# Editing a helical minibinder against a Pseudomonas lysozyme inhibitor

The starting design was a 74-residue, three-helix minibinder set against the strands and adjoining loops of a C-type lysozyme inhibitor domain-containing protein from Pseudomonas.

Target sequence: MKGLLALVALAALGGCSSMSSPQQNDPWNRWVCDSNAEVHWRYIDSAQKEVDVRLNQSDQVFRLKAEPGAASGTLYSNNVLAFVNKGSEGLIYWDATNDLIGRGCKAR

Starting binder sequence: DDDDDIREIIREIRRGVRRFLMTDDPEERRRIYHYLINVLEEVLRRPPANSREIRRVIERIIRFLFEVYESLNQ

A model of the two together, with the target as the first chain:
Amino acid sequence: MKGLLALVALAALGGCSSMSSPQQNDPWNRWVCDSNAEVHWRYIDSAQKEVDVRLNQSDQVFRLKAEPGAASGTLYSNNVLAFVNKGSEGLIYWDATNDLIGRGCKAR
Amino acid sequence: DDDDDIREIIREIRRGVRRFLMTDDPEERRRIYHYLINVLEEVLRRPPANSREIRRVIERIIRFLFEVYESLNQ
Repeated sequence: MKGLLALVALAALGGCSSMSSPQQNDPWNRWVCDSNAEVHWRYIDSAQKEVDVRLNQSDQVFRLKAEPGAASGTLYSNNVLAFVNKGSEGLIYWDATNDLIGRGCKAR
Repeated sequence: DDDDDIREIIREIRRGVRRFLMTDDPEERRRIYHYLINVLEEVLRRPPANSREIRRVIERIIRFLFEVYESLNQ
């Protein structure tokens, strides 16, 4: 039985309500797939309708939206990249071609 | 025509792939998986799979479904 550690998003900076530039101390979830691909992802809204995703060591950020009709928001896509979050694990793939980047992606 | 039919089949397949990925019910996942594989293999048997691009797309979707299904059934 594999343990799952939920990353808790905390208000890391108390009293800083007027900052004009969003600070990148928001927690990224770091997941590693069976292929050794690294998926860094986070929700960008409280309704969990969008996520940001970065792959491996890349600085490129993909913004993905919950697929229409997804009740829980388990599938996020932007026609280029797709990310599936199953809670304890996920998968990541190129959406246009169904090329699998990684499966079995888990918090590491 | 034949191109329109295949595009509609691919669209239906992509909708099914999304349901396959989103379901948490193992029996529903198994039913969708086998349905999708059967449809995709039927398309590959049609003379001719009308372009090399379409054939590659279908084969890639089959590999994707197999890899993900194995992963989800671990």

Every structure and outcome here came from a computer model, and none was measured experimentally.

On binder helix 1, R14 bonded to target D95 and N98, and R18 formed a salt bridge with target E67. Binder L21 rested on target V84 and Y93, and binder M22 on target A70 and L75. On helix 3, R60 paired with target D99, while F64 lay against target Y93, N98 and L100. Farther along, binder V68 met target L91, and binder E67 and S71 reached target R103.

Both chains had an E67, and edits always refer to the binder. Each variant was made from the running best and compared with it.

## 1. R60L/E67D/S71Q

R60L/E67D/S71Q was expected to reduce affinity sharply. Leucine could not keep the salt bridge from binder R60 to target D99, and the other edits altered both residues lying against target R103. The model could not place this binder reliably, so no new contacts could be read and no single edit blamed.

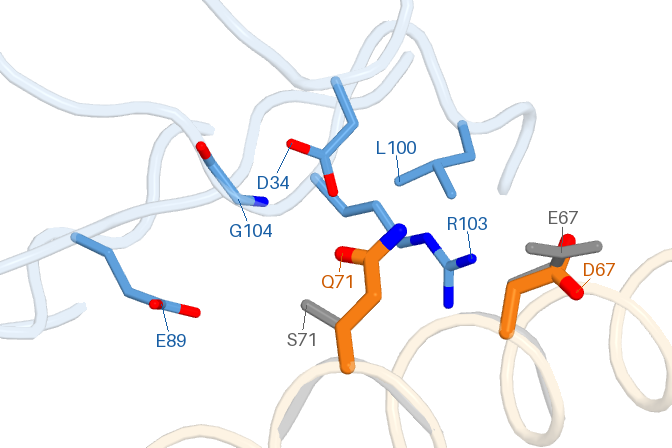
S71Q and E67D laid onto the earlier pose near target E89, L100 and R103, with old side chains gray, new ones orange and target residues blue. Dashes in these pictures mark polar contacts in a single prediction; a bond that most other predictions lack is treated as absent in the text.

## 2. R14K/F64K

By the model, R14K/F64K was far less likely to bind, and its placement was uncertain. The first edit kept a positive charge near target D95. The second replaced a ring resting on target Y93, N98 and L100 with a charged chain. Burying that charge was a plausible cost, although the edits were not separated.

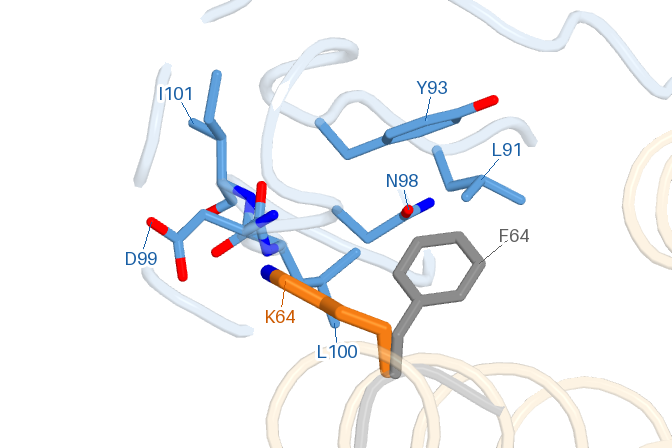
F64K laid onto the earlier pose, near target Y93, N98 and L100.

## 3. F64Y/E70R

Predicted affinity fell with F64Y/E70R. The binder adopted a different pose, in which neither new residue held a stable contact. Tyrosine added a hydroxyl to a packed ring, while arginine reversed the charge of a residue that had grazed target R103. Either could have unsettled the original arrangement.

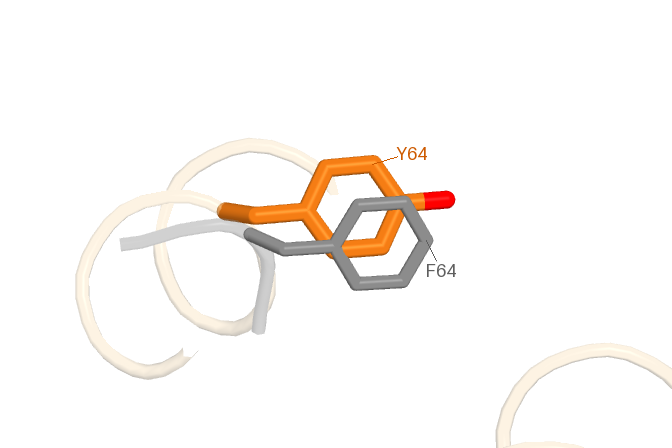
F64Y, with the old binder laid onto the new pose and no target residue near enough to draw.

## 4. R18V/E67Q

R18V/E67Q made binding much less likely in the model, which found no dependable pose. Binder R18 had lain along target L75 and paired with target E67, and valine offered neither the reach nor the charge. That loss seemed the likelier cause, though glutamine also removed a charge near target R103.

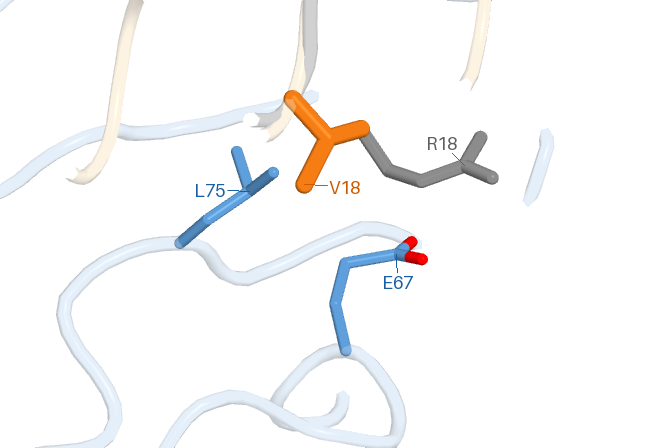
R18V laid onto the earlier pose, beside target E67 and L75.

## 5. V17I

V17I was expected to enhance affinity and became the running best. This helix 1 position only brushed target N98, both before and after, so its contacts did not explain the gain. Isoleucine is slightly larger than valine and better suited to a helix, which may have steadied the surrounding interface.

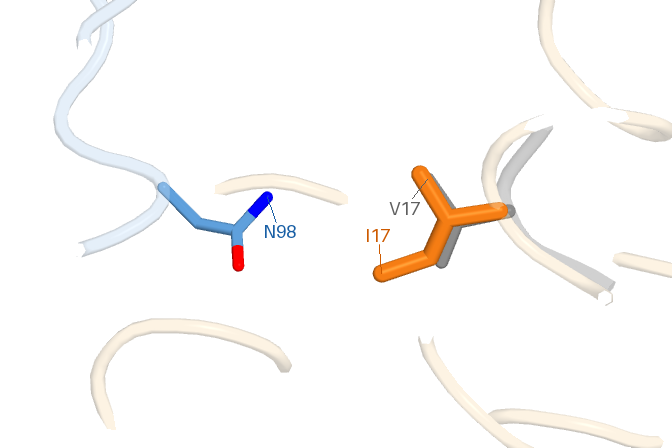
V17I beside target N98.

## 6. R14K/M22L/L72Y

The model rated R14K/M22L/L72Y far less likely to bind. The pose shifted, and binder K14 kept none of arginine's bonds to target D95 and N98. Binder L22 moved from target E67 and L75 to G73, while binder Y72 merely skimmed target K86. Binder E67 also lost its bonds to target R103, so the disruption spanned both contacting helices.

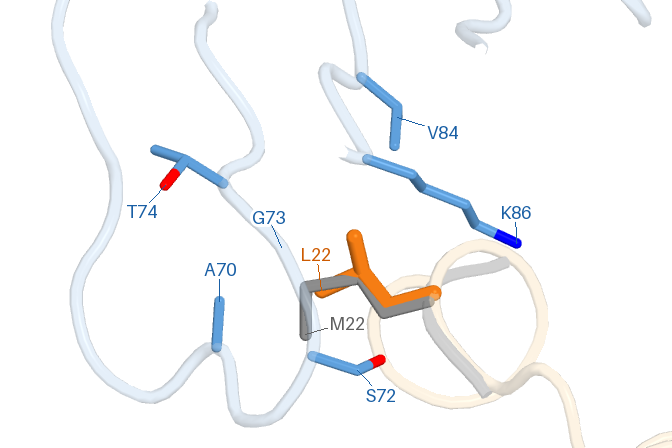
M22L near target A70, G73 and K86, with the old binder laid onto the new pose.

## 7. I17A/E67Q/S71A

I17A/E67Q/S71A left predicted affinity about the same. Binder A17 no longer reached target N98. Binder Q67 gave up the salt bridge to target R103 but kept the backbone hydrogen bond and packed against target L100, while binder A71 still touched R103. The salt bridge therefore looked dispensable, although gains and losses might have cancelled. The running best kept I17.

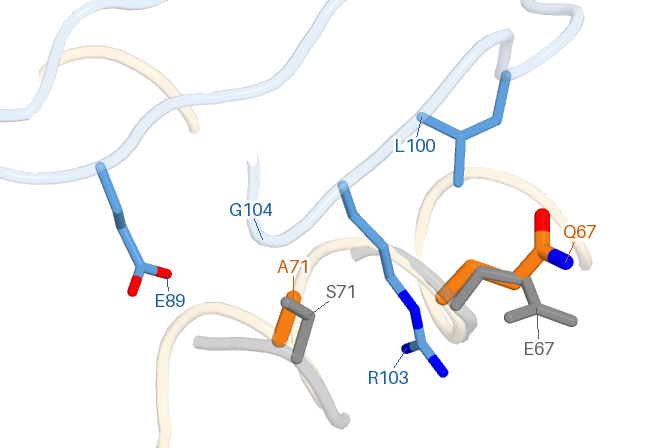
E67Q and S71A near target E89, L100 and R103.

## 8. M22L/V43L

A large drop in affinity was predicted for M22L/V43L. Binder position 22 kept its contact with target L75 but lost target E67, and binder R18 stopped packing against that glutamate too. Position 43, on helix 2, stayed clear of the target. Suspicion fell on M22L, though an effect of V43L on the fold remained possible.

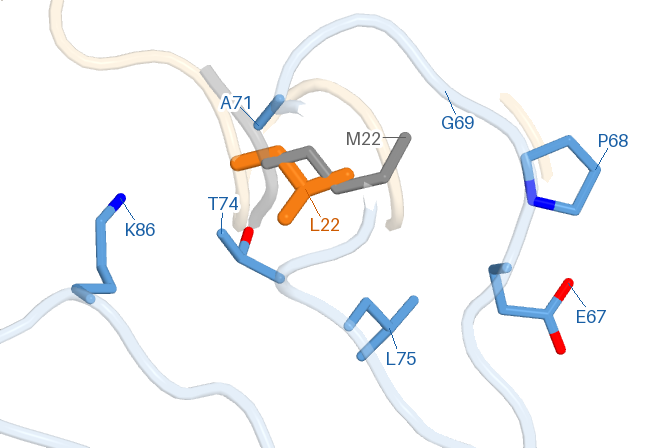
M22L near target E67, P68 and L75.

## 9. M22L

M22L alone was also expected to reduce affinity greatly, so this edit could account for much of the losses in variants 6 and 8. Leucine packed against target A70 and L75, whereas methionine had met target E67 and L75. That modest difference hardly explained so large a drop. Perhaps the flexible, unbranched methionine fitted this strand and loop in a way that branched leucine could not.

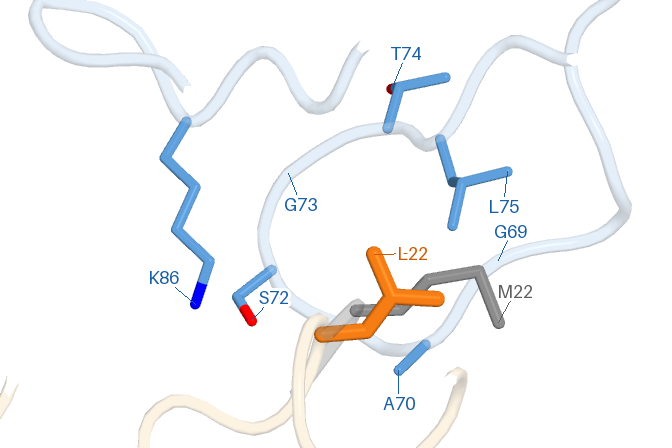
M22L near target A70, G73 and L75.

## 10. E67D

E67D made little difference to predicted binding and was not retained. The shorter acid lost the salt bridge to target R103 but preserved the backbone hydrogen bond. Together with variant 7, this suggested that the charge pair contributed little.

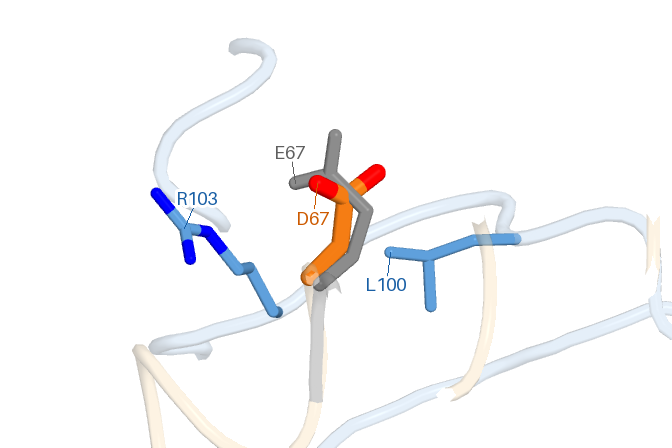
E67D beside target L100 and R103.

## 11. R14K/R18K/S71Y

By the model, R14K/R18K/S71Y was more likely to bind, and it became the running best. Binder S71 had touched only target R103. Tyrosine spread across target E89, L91, R103 and G104 and hydrogen bonded to E89, a surface suited to a broad ring with a polar tip.

Binder K18 preserved arginine's packing and its salt bridge to target E67. Binder K14 bonded to the backbone of target D95 and A96, giving up the D95 salt bridge and the N98 bond. Binder E67 lost its salt bridge, and binder V68 left target L91. Tyrosine was the most visible addition, but no variant isolated its contribution.

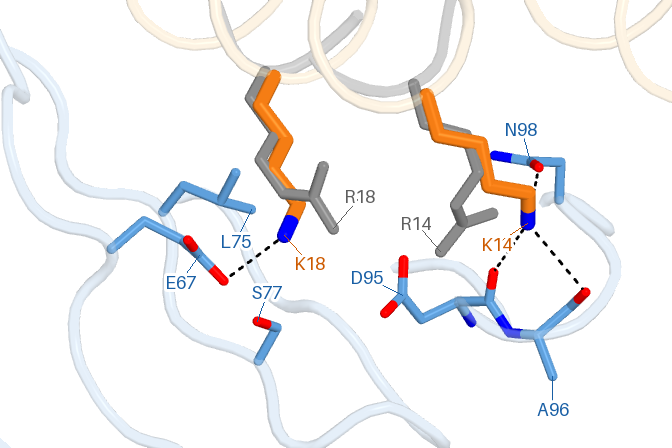
R18K and R14K near target E67, L75, D95 and A96.

## 12. F20W/E67D

F20W/E67D was expected to enhance affinity further, and both edits were carried forward. Neither ring at binder position 20 made lasting contact with the target. Binder D67 kept the backbone bond to target R103 but no longer packed on target L100, while binder K18 gained a salt bridge to target D95. Since E67D had been neutral in an earlier background, tryptophan may have helped indirectly by adjusting helix 1.

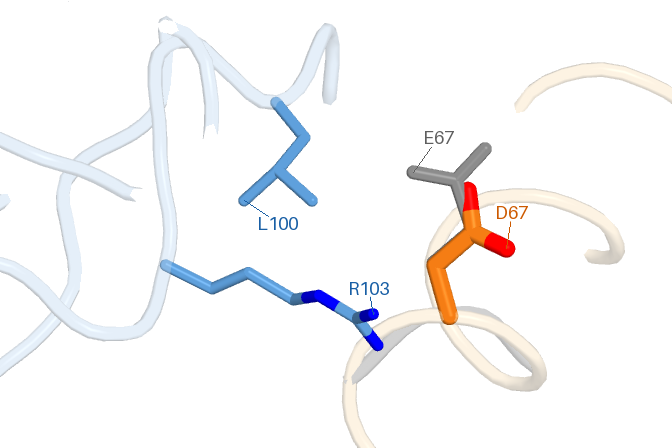
E67D next to target L100 and R103.

## 13. K18Y/M22L/V68K

K18Y/M22L/V68K was far less likely to bind, according to the model, and yielded no trustworthy pose. Tyrosine removed the charge that linked target E67 and D95. Lysine introduced a charge where binder V68 had rested on target L100. Because M22L had already been costly alone, the effects of these other edits stayed unresolved.

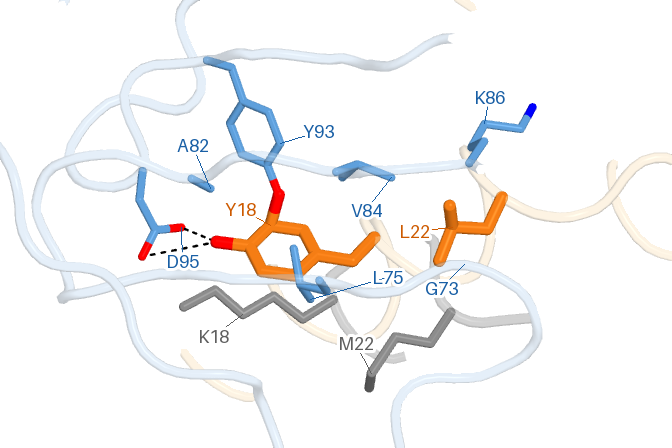
K18Y and M22L near target L75, V84, Y93 and D95.

## 14. S51K

With S51K, expected affinity was essentially unchanged, and the running best stood. Neither serine nor lysine in this binder loop engaged the target, so the added charge had no evident partner.

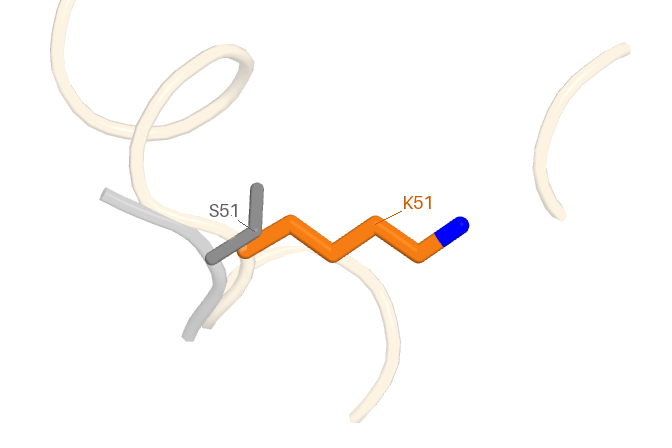
S51K, with no target residue close enough to show.

## 15. F64H

F64H sharply lowered predicted affinity and left the binder without a reliable placement. Histidine kept a flat ring, but one smaller and more polar than the phenylalanine that had covered target Y93, N98 and L100. Variants carrying lysine or tyrosine here had also fared worse, which suggested that this patch preferred a wholly nonpolar ring.

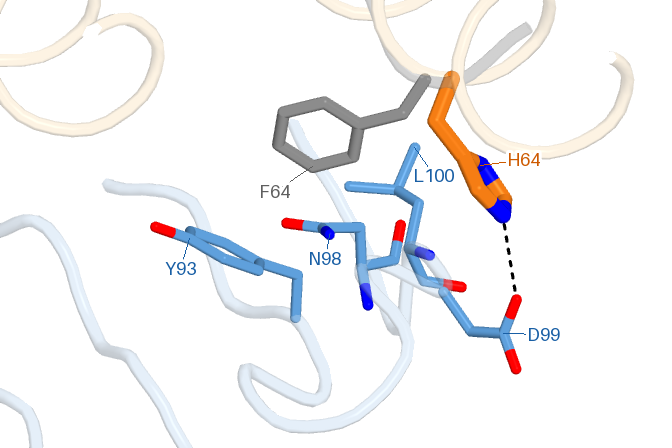
F64H among target Y93, N98, D99 and L100.

## 16. K18G

K18G was expected to reduce affinity. Lysine had formed salt bridges with target E67 and D95, hydrogen bonded to target S77 and packed against target L75. Glycine retained only a faint contact with L75. The loss of that network probably explained the decline, although glycine may also have loosened helix 1.

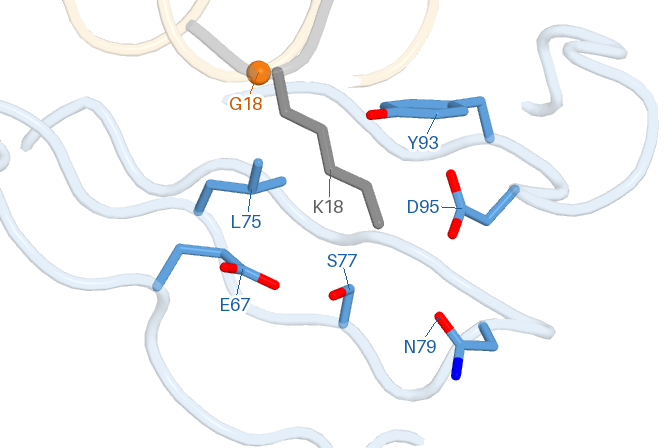
K18G near target E67, L75, S77 and D95.

## 17. L21N/D67H

The model judged L21N/D67H much less likely to bind and could not settle on a pose. Asparagine put a polar amide where binder L21 had packed against target V84 and Y93. Histidine altered the residue bonded to target R103. Position 67 had accepted other substitutions, making L21N the stronger suspect, but neither edit was tried alone.

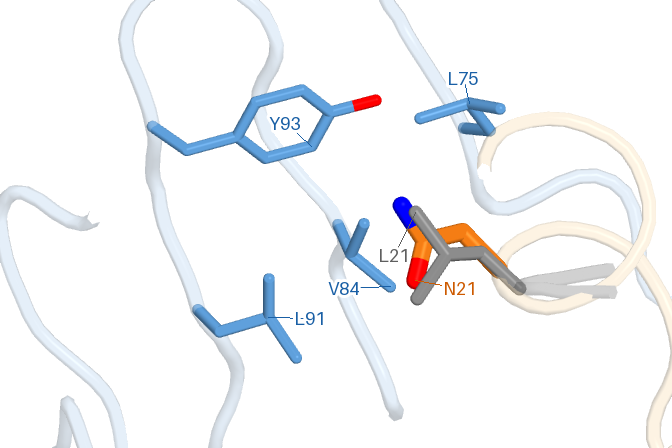
L21N laid onto the earlier pose, near target L75, V84, L91 and Y93.

## 18. A49E

Predicted binding held about level with A49E, which was not kept. Like position 51, this binder loop position made no sustained contact before or after the edit, consistent with its tolerating a charge.

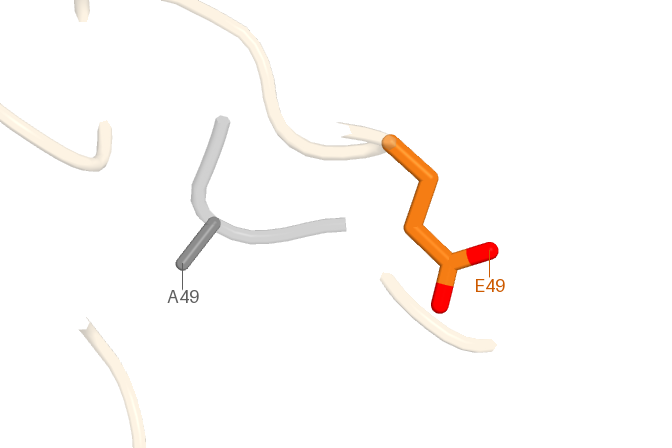
A49E, with the old binder laid onto the new pose and no target residue within drawing range.

## 19. L72Q

L72Q had no appreciable effect on expected affinity and was not adopted. The binder lost a marginal contact with target K86 near the end of helix 3. Binder L21 and V68 picked up packing on target L91 as binder Y71 lost it, a redistribution with no apparent net benefit.

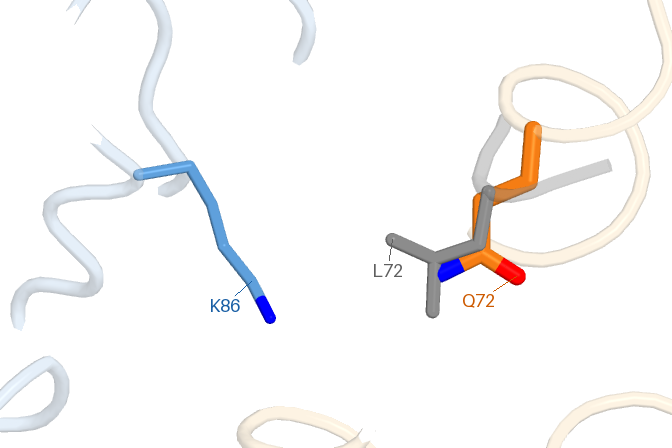
L72Q near target K86.

## What the predictions favored

The overall best was variant 12, which carried R14K/V17I/R18K/F20W/E67D/S71Y. It had a confidently modelled interface and was predicted to be far more likely to bind than the starting design.

Final binder sequence: DDDDDIREIIREIKRGIKRWLMTDDPEERRRIYHYLINVLEEVLRRPPANSREIRRVIERIIRFLFDVYEYLNQ

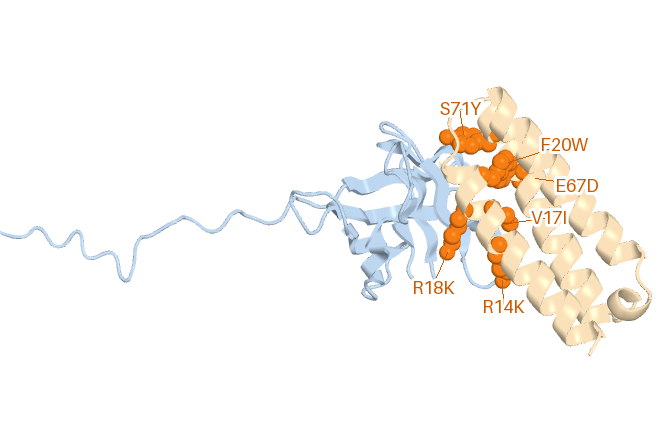
The final complex, with the target pale blue, the binder pale orange and side chains that differ from the start as orange spheres.

The predictions favored a nonpolar center, with binder F64 on target Y93, N98 and L100, and binder M22 on target A70 and L75. Binder L21 on target V84 and Y93 and binder V68 on target L100 completed it, though neither was edited alone.

Around that center, they favored a long, positive side chain at binder position 18, within reach of target E67 and D95. The best design also placed K14 against the target A96 backbone, R60 against target D99, and Y71 across target E89 and R103. Isoleucine at binder position 17, and possibly tryptophan at 20, appeared to help indirectly.

Binder position 67 accepted glutamate, aspartate or glutamine, each keeping the backbone bond to target R103, and the edits at 49, 51 and 72 alone changed little. The predictions argued against polar replacements for binder F64 and probably L21, against leucine in place of M22, and against removing the reach and charge of position 18.